# Replacements in a minibinder against a Chloroflexota glutaredoxin family protein

The target was a glutaredoxin family protein from a Chloroflexota bacterium.

Target sequence: MAEIRGYVEGSHAEHEVLLYALSTCIWCRKTRQFLESEGVAFKFVYVDLVDPEERKAIRKHIRQFSDRMAFPTLIVDDEKCIVGVKPDAIKARLGL

Starting binder sequence: DEFEELREYISRQLLETDGEEFEEYYRLYRLLEIAAQTKDKEERERIIEEIIREIRRIAARNQ

Backbone model:
Amino acid sequence: MAEIRGYVEGSHAEHEVLLYALSTCIWCRKTRQFLESEGVAFKFVYVDLVDPEERKAIRKHIRQFSDRMAFPTLIVDDEKCIVGVKPDAIKARLGL
Amino acid sequence: DEFEELREYISRQLLETDGEEFEEYYRLYRLLEIAAQTKDKEERERIIEEIIREIRRIAARNQ
């Protein structure tokens, strides 16, 4: 069965990092690969695989930080949302 | 930037819809990814035009 959500270990675990993604999305794969290559610990959720009620909750969660919607979206420390493929912004936010 | 506008619009729909409408927008999202990887300009433009046409069709149905 495909994993709907999970946690990837990493040596950089100073921040809480949550990745919202689509399971078939090329842009999301690039961001996940970037996080892994930088050694960042992160949680992920595949939004296309969760039920509609959880998808509504995810929308509300993202809306706390951003009016923009795109995949992937990264939420850091439940304080900051990075929307889209933004490796430089991720590095700056995480102190990499 | 028409590509980024489409990407953001479709992404919003994926977060705001369910059932058949979600599946329709997910198909359009995958088409947009194909367009992004299509080197032939004419074919890429045809795919983008199809995406826009389908978005308009779905939106018209919800009036």
């Amino acid at each position: 069965m495909a994993e709907i959500r999970g946690y990837v270990e990493g040596s950089h675990a100073e921040h809480e990092v949550l990745l919202y993604a689509l399971s078939t999305c090329i842009w999301c794969r690039k961001t996940r690969q970037f996080l892994e290559s930088e050694g960042v610990a992160f949680k992920f959720v595949y939004v296309d695989l969760v039920d509609p009620e959880e998808r509504k909750a995810i929308r509300k969660h993202i809306r706390q930080f951003s009016d923009r919607m795109a995949f992937p979206t990264l939420i850091v420390d439940d304080e900051k949302c990075i929307v889209g493929v933004k490796p430089d912004a991720i590095k700056a936010r995480l102190g990499l | 930037d028409e590509f980024e506008e489409l990407r953001e619009y479709i992404s919003r729909q994926l977060l705001e819809t369910d059932g058949e409408e979600f599946e329709e927008y997910y198909r359009l999202y995958r088409l947009l990814e194909i367009a992004a990887q299509t080197k032939d300009k004419e074919e890429r433009e045809r795919i983008i035009e199809e995406i826009i046409r389908e978005i308009r069709r779905i939106a018209a149905r919800n009036q």

All structures and binding effects were computed, not measured.

## Tyr29→His

Binder Tyr29, in helix 2, lay against target Leu22, Cys25 and Trp27. Following its replacement with histidine, the target was predicted to be bound better than by the starting design, and this mutant became the parent. His29 kept the Leu22 and Trp27 contacts, while binder Leu14 reached target Leu22 and the backbone of binder Thr17 hydrogen-bonded to target Arg55. The smaller ring may have let the binder settle closer.

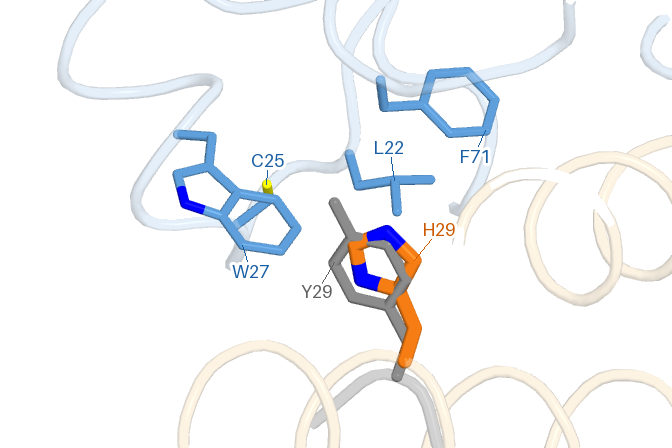
Tyr29→His beside target Leu22, Cys25, Trp27 and Phe71, with the old side chain gray, the new one orange and target residues blue. The close-ups each come from a single predicted structure, whose polar contacts are dashed; only those that persist from model to model count as bonds in the text.

## Ser11→Thr + Phe22→Gln

Binder Ser11 (helix 1) touched target Met69, Ala70 and Phe71, and binder Phe22 (helix 2) touched target Asp48 and Arg55. In the predictions, this mutant greatly underperformed the parent. It could not be placed reliably on the target. Crowding by the branched threonine or loss of the aromatic ring could have been responsible.

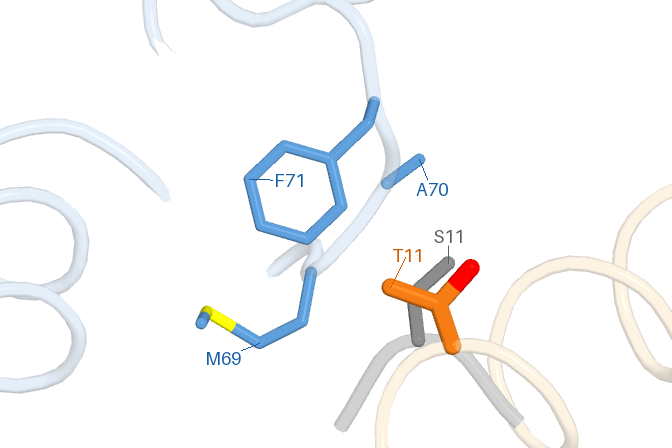
Ser11→Thr beside target Met69, Ala70 and Phe71.

## Glu8→Arg + Glu33→Arg

Binder Glu8 (helix 1) formed a salt bridge with target Arg68. Binder Glu33 (helix 2) contacted target Cys25, Ile26 and Trp27 and hydrogen-bonded to the Ile26 backbone. Predicted affinity fell sharply, and no dependable complex emerged. The two charge reversals probably removed both the ion pair and a hydrogen-bond acceptor.

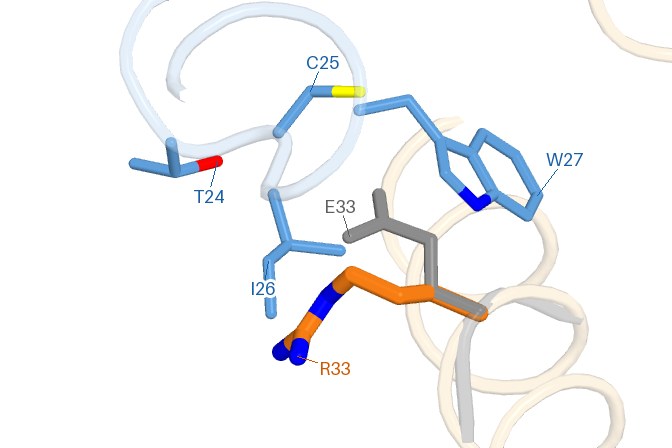
Glu33→Arg, overlaid on the parent's pose, with target Thr24, Cys25, Ile26 and Trp27.

## Arg7→Lys + Glu33→Gln

Binder Arg7 (helix 1) touched target Trp27 and Ala70 and bonded to the Phe71 backbone; binder Glu33 bonded to the target Ile26 backbone. The pair was computed to be favorable and was carried forward. Lys7 retained only Trp27, Gln33 preserved the glutamate's contacts, and binder Thr17 lost its bond to target Arg55. These contacts did not explain the gain.

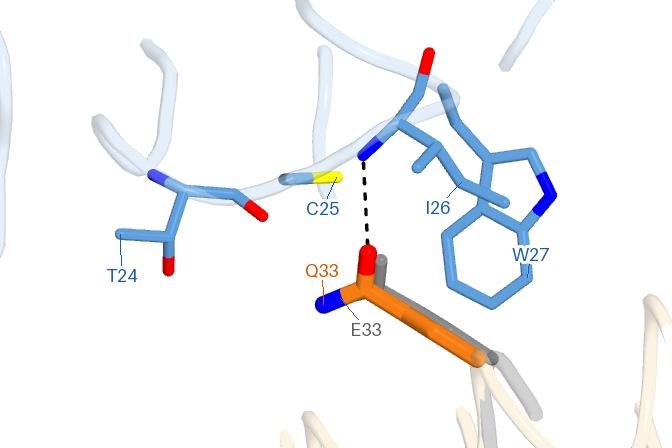
Glu33→Gln beside target Thr24, Cys25, Ile26 and Trp27.

## Glu8→Lys + Ser11→Phe + Glu16→Arg

Along binder helix 1, Glu8 paired with target Arg68, Ser11 met target Met69 to Phe71, and Glu16 touched target Arg59. Upon their replacement, the complex was predicted to form far less readily. The salt bridge vanished and Arg16 only grazed Arg59. Phe11 reached target Leu22 and Trp27, while binder His29 lost Trp27. Both bulk and added positive charge near target arginines may have hurt.

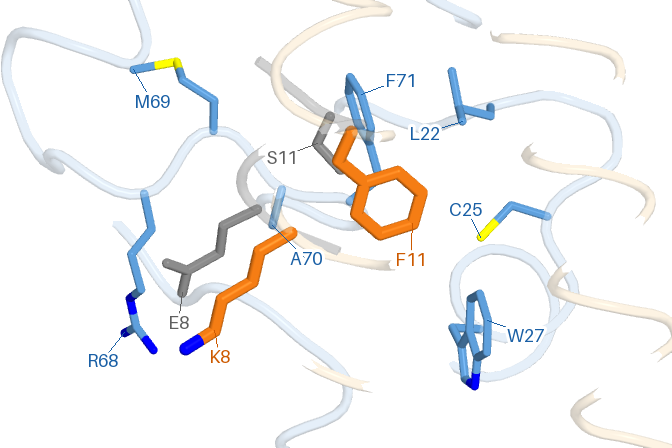
Ser11→Phe and Glu8→Lys with target residues including Leu22, Trp27, Arg68 and Phe71.

## Glu8→Lys + Glu16→Asp

Binder Glu8 and Glu16 rested on target Arg68 and Arg59, respectively. The modelled affinity of this mutant trailed the parent's by a wide margin. Asp16 gained a salt bridge with Arg59, but Lys8 left Arg68 and merely brushed target Met69. The new ion pair apparently could not substitute for the old one.

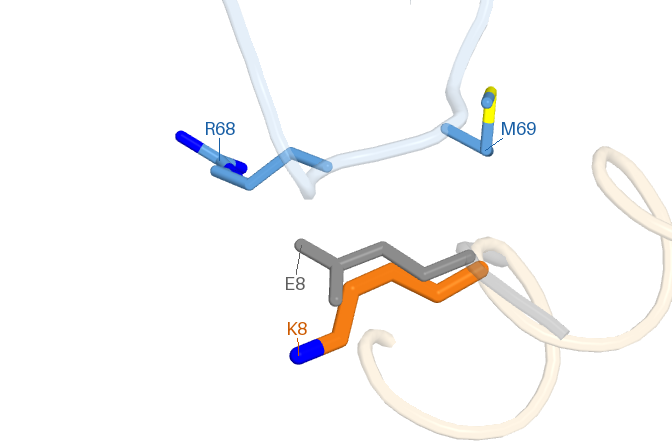
Glu8→Lys beside target Arg68 and Met69.

## Glu8→Gln + Phe22→Val + Leu32→Met

Binder Glu8 paired with target Arg68, Phe22 covered target Asp48 and Arg55, and Leu32 (helix 2) skimmed target Trp27. Following these replacements, the target was expected to be bound much more weakly. Gln8 bonded to the target Met69 backbone but formed no salt bridge, Val22 had no lasting contact, and Met32 remained marginal. Binder Tyr26 also lost its hydrogen bonds to target Thr24 and Asp48, suggesting that the disturbance spread.

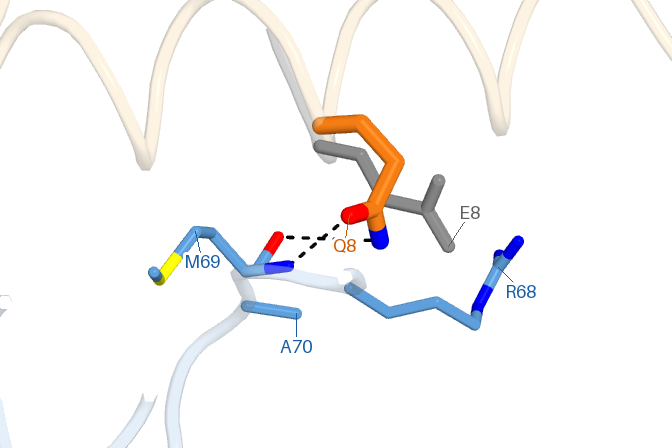
Glu8→Gln beside target Arg68, Met69 and Ala70.

## Leu15→Arg + Ala36→Thr

Binder Leu15 (helix 1) nestled among target Arg59, Met69 and Phe71, whereas Ala36 (helix 2) scarcely reached target Trp27. The mutant fell far short of the parent in predicted binding, and its placement was uncertain. A positive charge in a largely nonpolar site beside Arg59 was a plausible cause, although it was not tested alone.

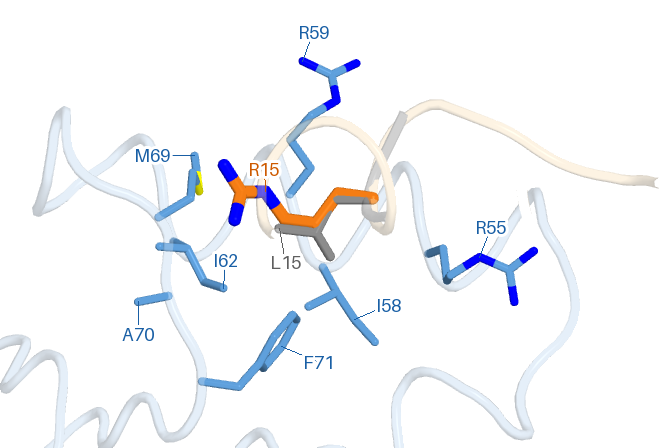
Leu15→Arg, overlaid on the parent's pose, with target residues including Ile58, Arg59, Ile62, Met69 and Phe71.

## Phe22→Glu + Tyr26→Lys + Leu32→Ile

In binder helix 2, Phe22 and Tyr26 both lay against target Asp48, Tyr26 hydrogen-bonded to target Thr24 and Asp48, and Leu32 grazed target Trp27. Computed affinity dropped steeply, leaving no trustworthy arrangement to inspect. Removing both rings and placing an acid near Asp48 may have undone this patch.

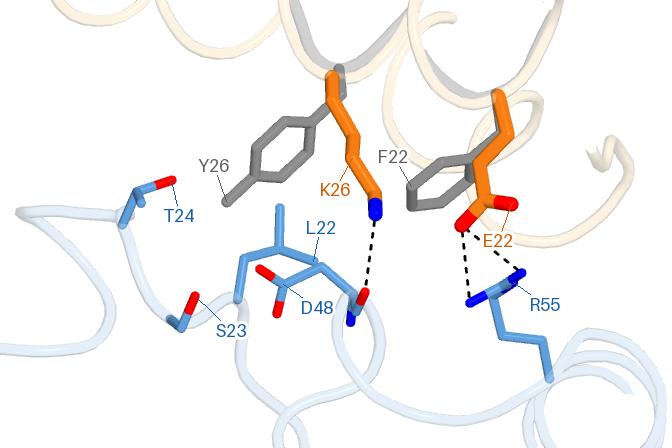
Tyr26→Lys and Phe22→Glu with target Leu22, Ser23, Thr24, Asp48 and Arg55.

## Glu24→Gln

Binder Glu24, in helix 2, had no persistent contact with the target. Its replacement had essentially no predicted effect, and the parent was retained. Gln24 likewise stayed clear, so the charge there probably mattered little.

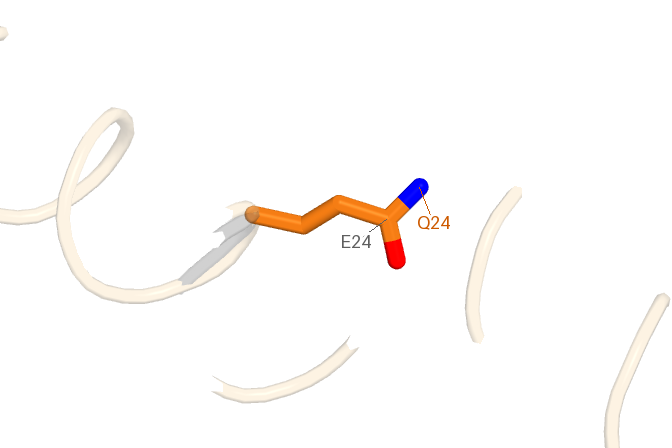
Glu24→Gln, with no target residue near enough to draw.

## Glu8→Arg

Binder Glu8, the salt-bridge partner of target Arg68, was replaced alone. The complex was predicted to form less readily. Arg8 still touched Arg68 but could not bridge to it, and binder Ser11 lost target Met69. This suggested that complementary charge mattered here beyond simple contact.

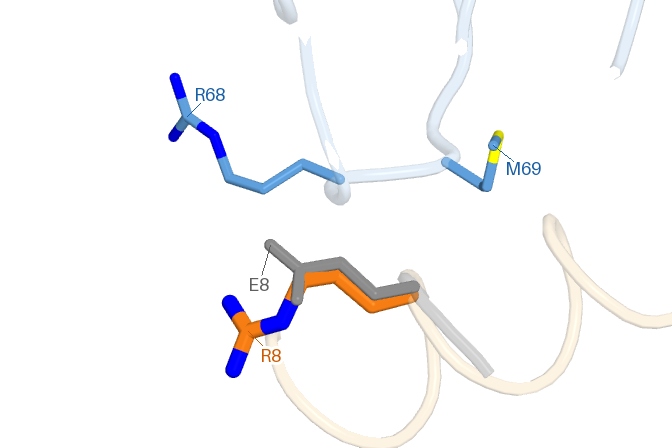
Glu8→Arg beside target Arg68 and Met69.

## Lys7→Arg + Glu16→Tyr

Binder Lys7 leaned on target Trp27, and binder Glu16 on target Arg59. The expected affinity roughly equalled that of the parent, which was kept. Arg7 regained its bond to the target Phe71 backbone, and Tyr16 added target Met69 as binder Ser11 lost it. Unless their effects cancelled, both replacements appeared to be tolerated.

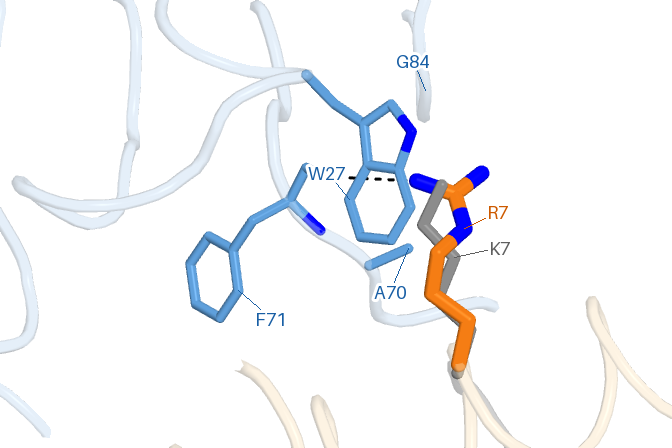
Lys7→Arg beside target Trp27, Ala70, Phe71 and Gly84.

## Ser11→Leu + Glu16→Tyr

Binder Ser11 sat against the target loop from Met69 to Phe71, and binder Glu16 against target Arg59. After these replacements, predicted binding was far worse, with no reliable pose. Because Tyr16 had been tolerated in the preceding mutant, suspicion fell on Leu11, which was probably too large.

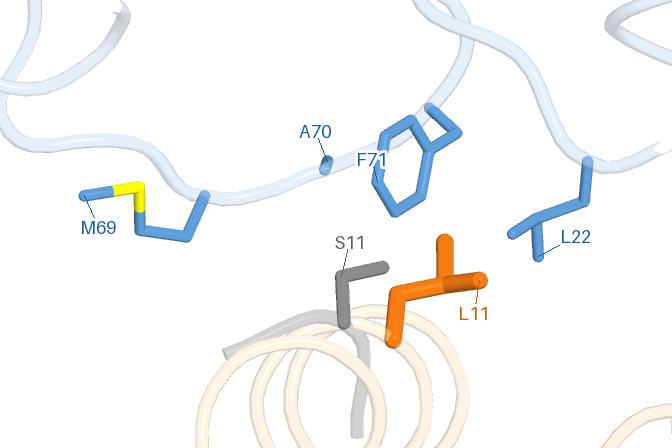
Ser11→Leu beside target Leu22, Met69, Ala70 and Phe71.

## Arg12→Asp + Tyr26→His + Arg30→Leu

Binder Arg12 (helix 1) touched target Met69 and bonded to the Asp67 backbone, but lay near the like charge of target Arg63. Binder Tyr26 bonded to target Thr24 and Asp48, and Arg30 (helix 2) brushed Thr24. In the predictions, this mutant outperformed the parent and took its place.

Asp12 formed salt bridges with target Arg59 and Arg63. His26 kept the bond to Thr24 but not to Asp48, and Leu30 stayed peripheral. Binder Glu16 also bridged to Arg59, and Leu15 gained target Val47 and Arg55. Turning repulsion into attraction plausibly helped, although no replacement was isolated.

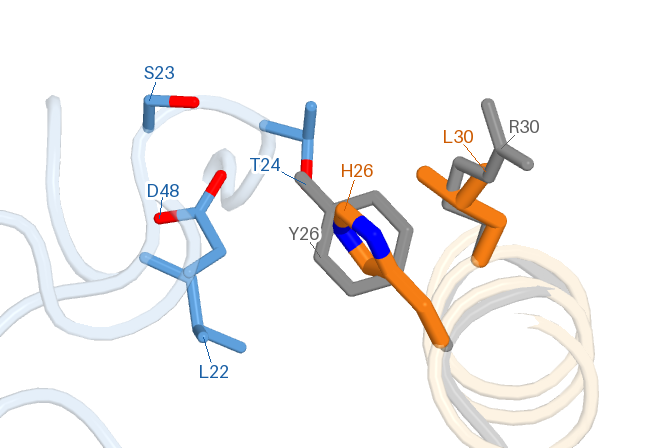
Tyr26→His and Arg30→Leu with target Leu22, Ser23, Thr24 and Asp48.

## Leu14→Met + Glu16→Met + Leu30→Ile

Binder Leu14 (helix 1) touched target Leu22, Glu16 bridged to target Arg59, and Leu30 skimmed target Thr24. Predicted affinity was about level, and the parent stayed. Met14 preserved the leucine's contacts, Met16 touched Arg59 without a bridge, and Ile30 settled against Thr24. Binder Glu4 gained a salt bridge with target Arg68, so gains may have balanced losses.

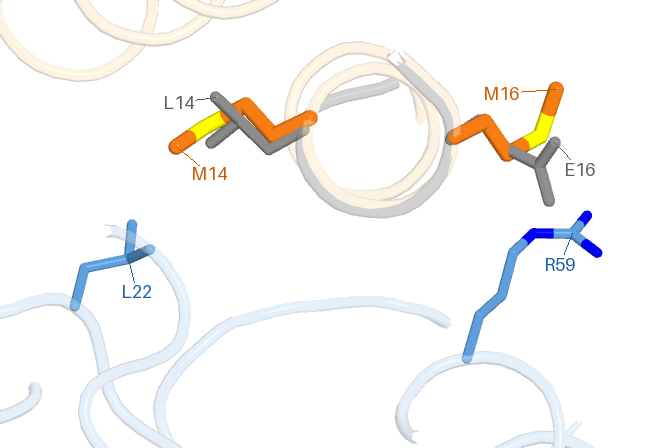
Leu14→Met and Glu16→Met with target Leu22 and Arg59.

## Lys7→Ser + Gln33→Met

Binder Lys7 lay on target Trp27, and binder Gln33 hydrogen-bonded to the backbones of target Thr24 and Ile26. The pair was computed to be strongly unfavorable. Ser7 hardly reached Trp27, Met33 kept the packing without the hydrogen bonds, and binder His26 shifted its bond from Thr24 to target Asp48. Lost reach, lost polarity or both could have accounted for the decline.

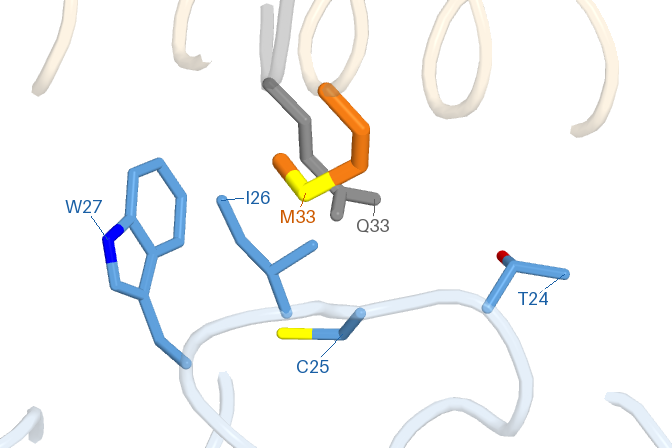
Gln33→Met beside target Thr24, Cys25, Ile26 and Trp27.

## Glu8→Asp + Phe22→Pro

Binder Glu8 bridged to target Arg68, and binder Phe22 rested on target Asp48 and Arg55. Upon their replacement, the modelled complex formed much less readily. Asp8 kept the charge but not the salt bridge, perhaps being too short. Pro22 made only glancing contact with Arg55 and may have strained its helix.

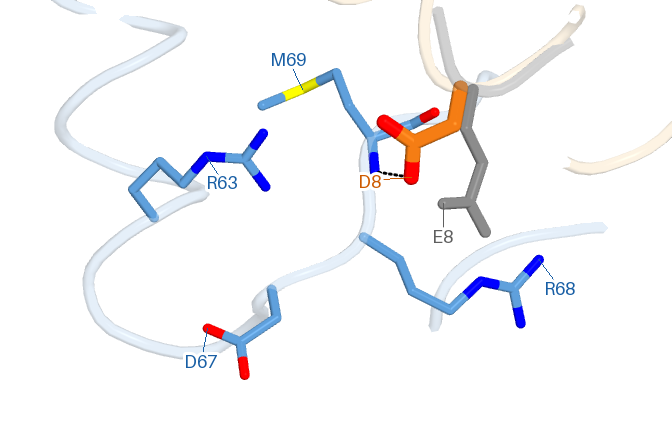
Glu8→Asp beside target Arg63, Asp67, Arg68 and Met69.

## Asp12→Leu + Phe22→His

Binder Asp12 paired with target Arg59 and Arg63, while binder Phe22 spanned target Asp48 and Arg55. The predicted affinity lagged far behind the parent's. Leu12 lost the salt bridges and His22 retained only Arg55; either loss might have contributed.

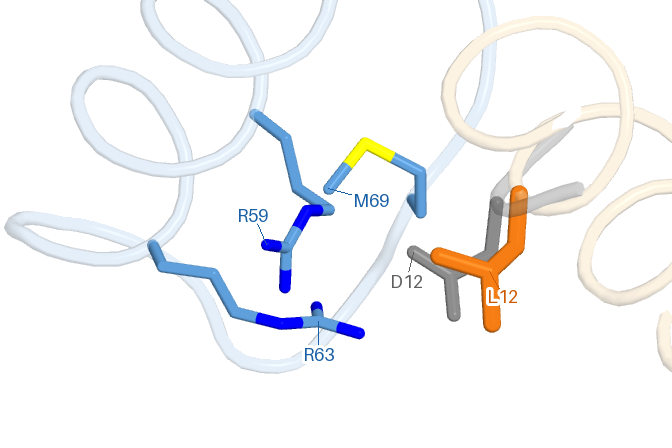
Asp12→Leu beside target Arg59, Arg63 and Met69.

## Tyr9→Lys + Asp18→Glu + Leu31→Arg

Binder Asp18, in the loop between the first two helices, touched target Pro52; binder Tyr9 and Leu31 had no stable target partners. The target was predicted to be bound about as well as by the parent, which was retained. Glu18 kept Pro52 and the other two remained unengaged, consistent with tolerant positions.

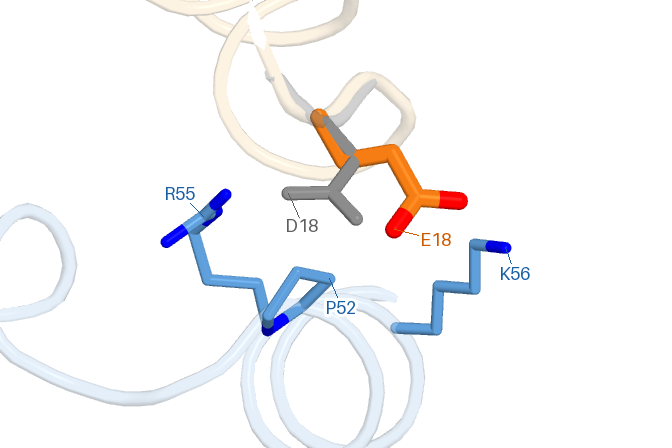
Asp18→Glu beside target Pro52, Arg55 and Lys56.

## The best design and what the predictions favor

The best design carried Arg7→Lys + Arg12→Asp + Tyr26→His + Tyr29→His + Arg30→Leu + Glu33→Gln. It was predicted to bind far better than the starting design, with a confidently modelled interface.

Final binder sequence: DEFEELKEYISDQLLETDGEEFEEYHRLHLLLQIAAQTKDKEERERIIEEIIREIRRIAARNQ

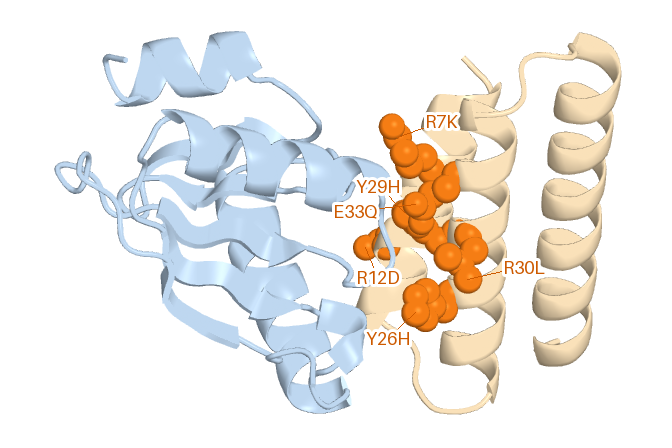
The final complex, with the target pale blue, the binder pale orange and side chains that differ from the start as orange spheres.

The predictions favored acids on binder helix 1 opposite the target's arginines: Glu8 for target Arg68 and, on less direct evidence, Asp12 for target Arg59 and Arg63. They also favored a small Ser11 against the target's Met69 to Phe71 loop, with nonpolar Leu15 alongside. A long lysine or arginine at binder position 7 reached target Trp27.

On binder helix 2, they favored Phe22 over target Asp48 and Arg55, a hydrogen-bonding ring at position 26 near target Thr24, histidine over tyrosine at position 29, and Gln33 bonding to the target backbone. Binder positions 9, 14, 16, 18, 24, 30 and 31 tolerated at least some change.

Much of this evidence came from combined replacements. With that caveat, the predictions argued against replacing binder Glu8 or Phe22, enlarging Ser11, charging position 15, truncating position 7, giving up the acid at position 12, or removing the polar amide at position 33.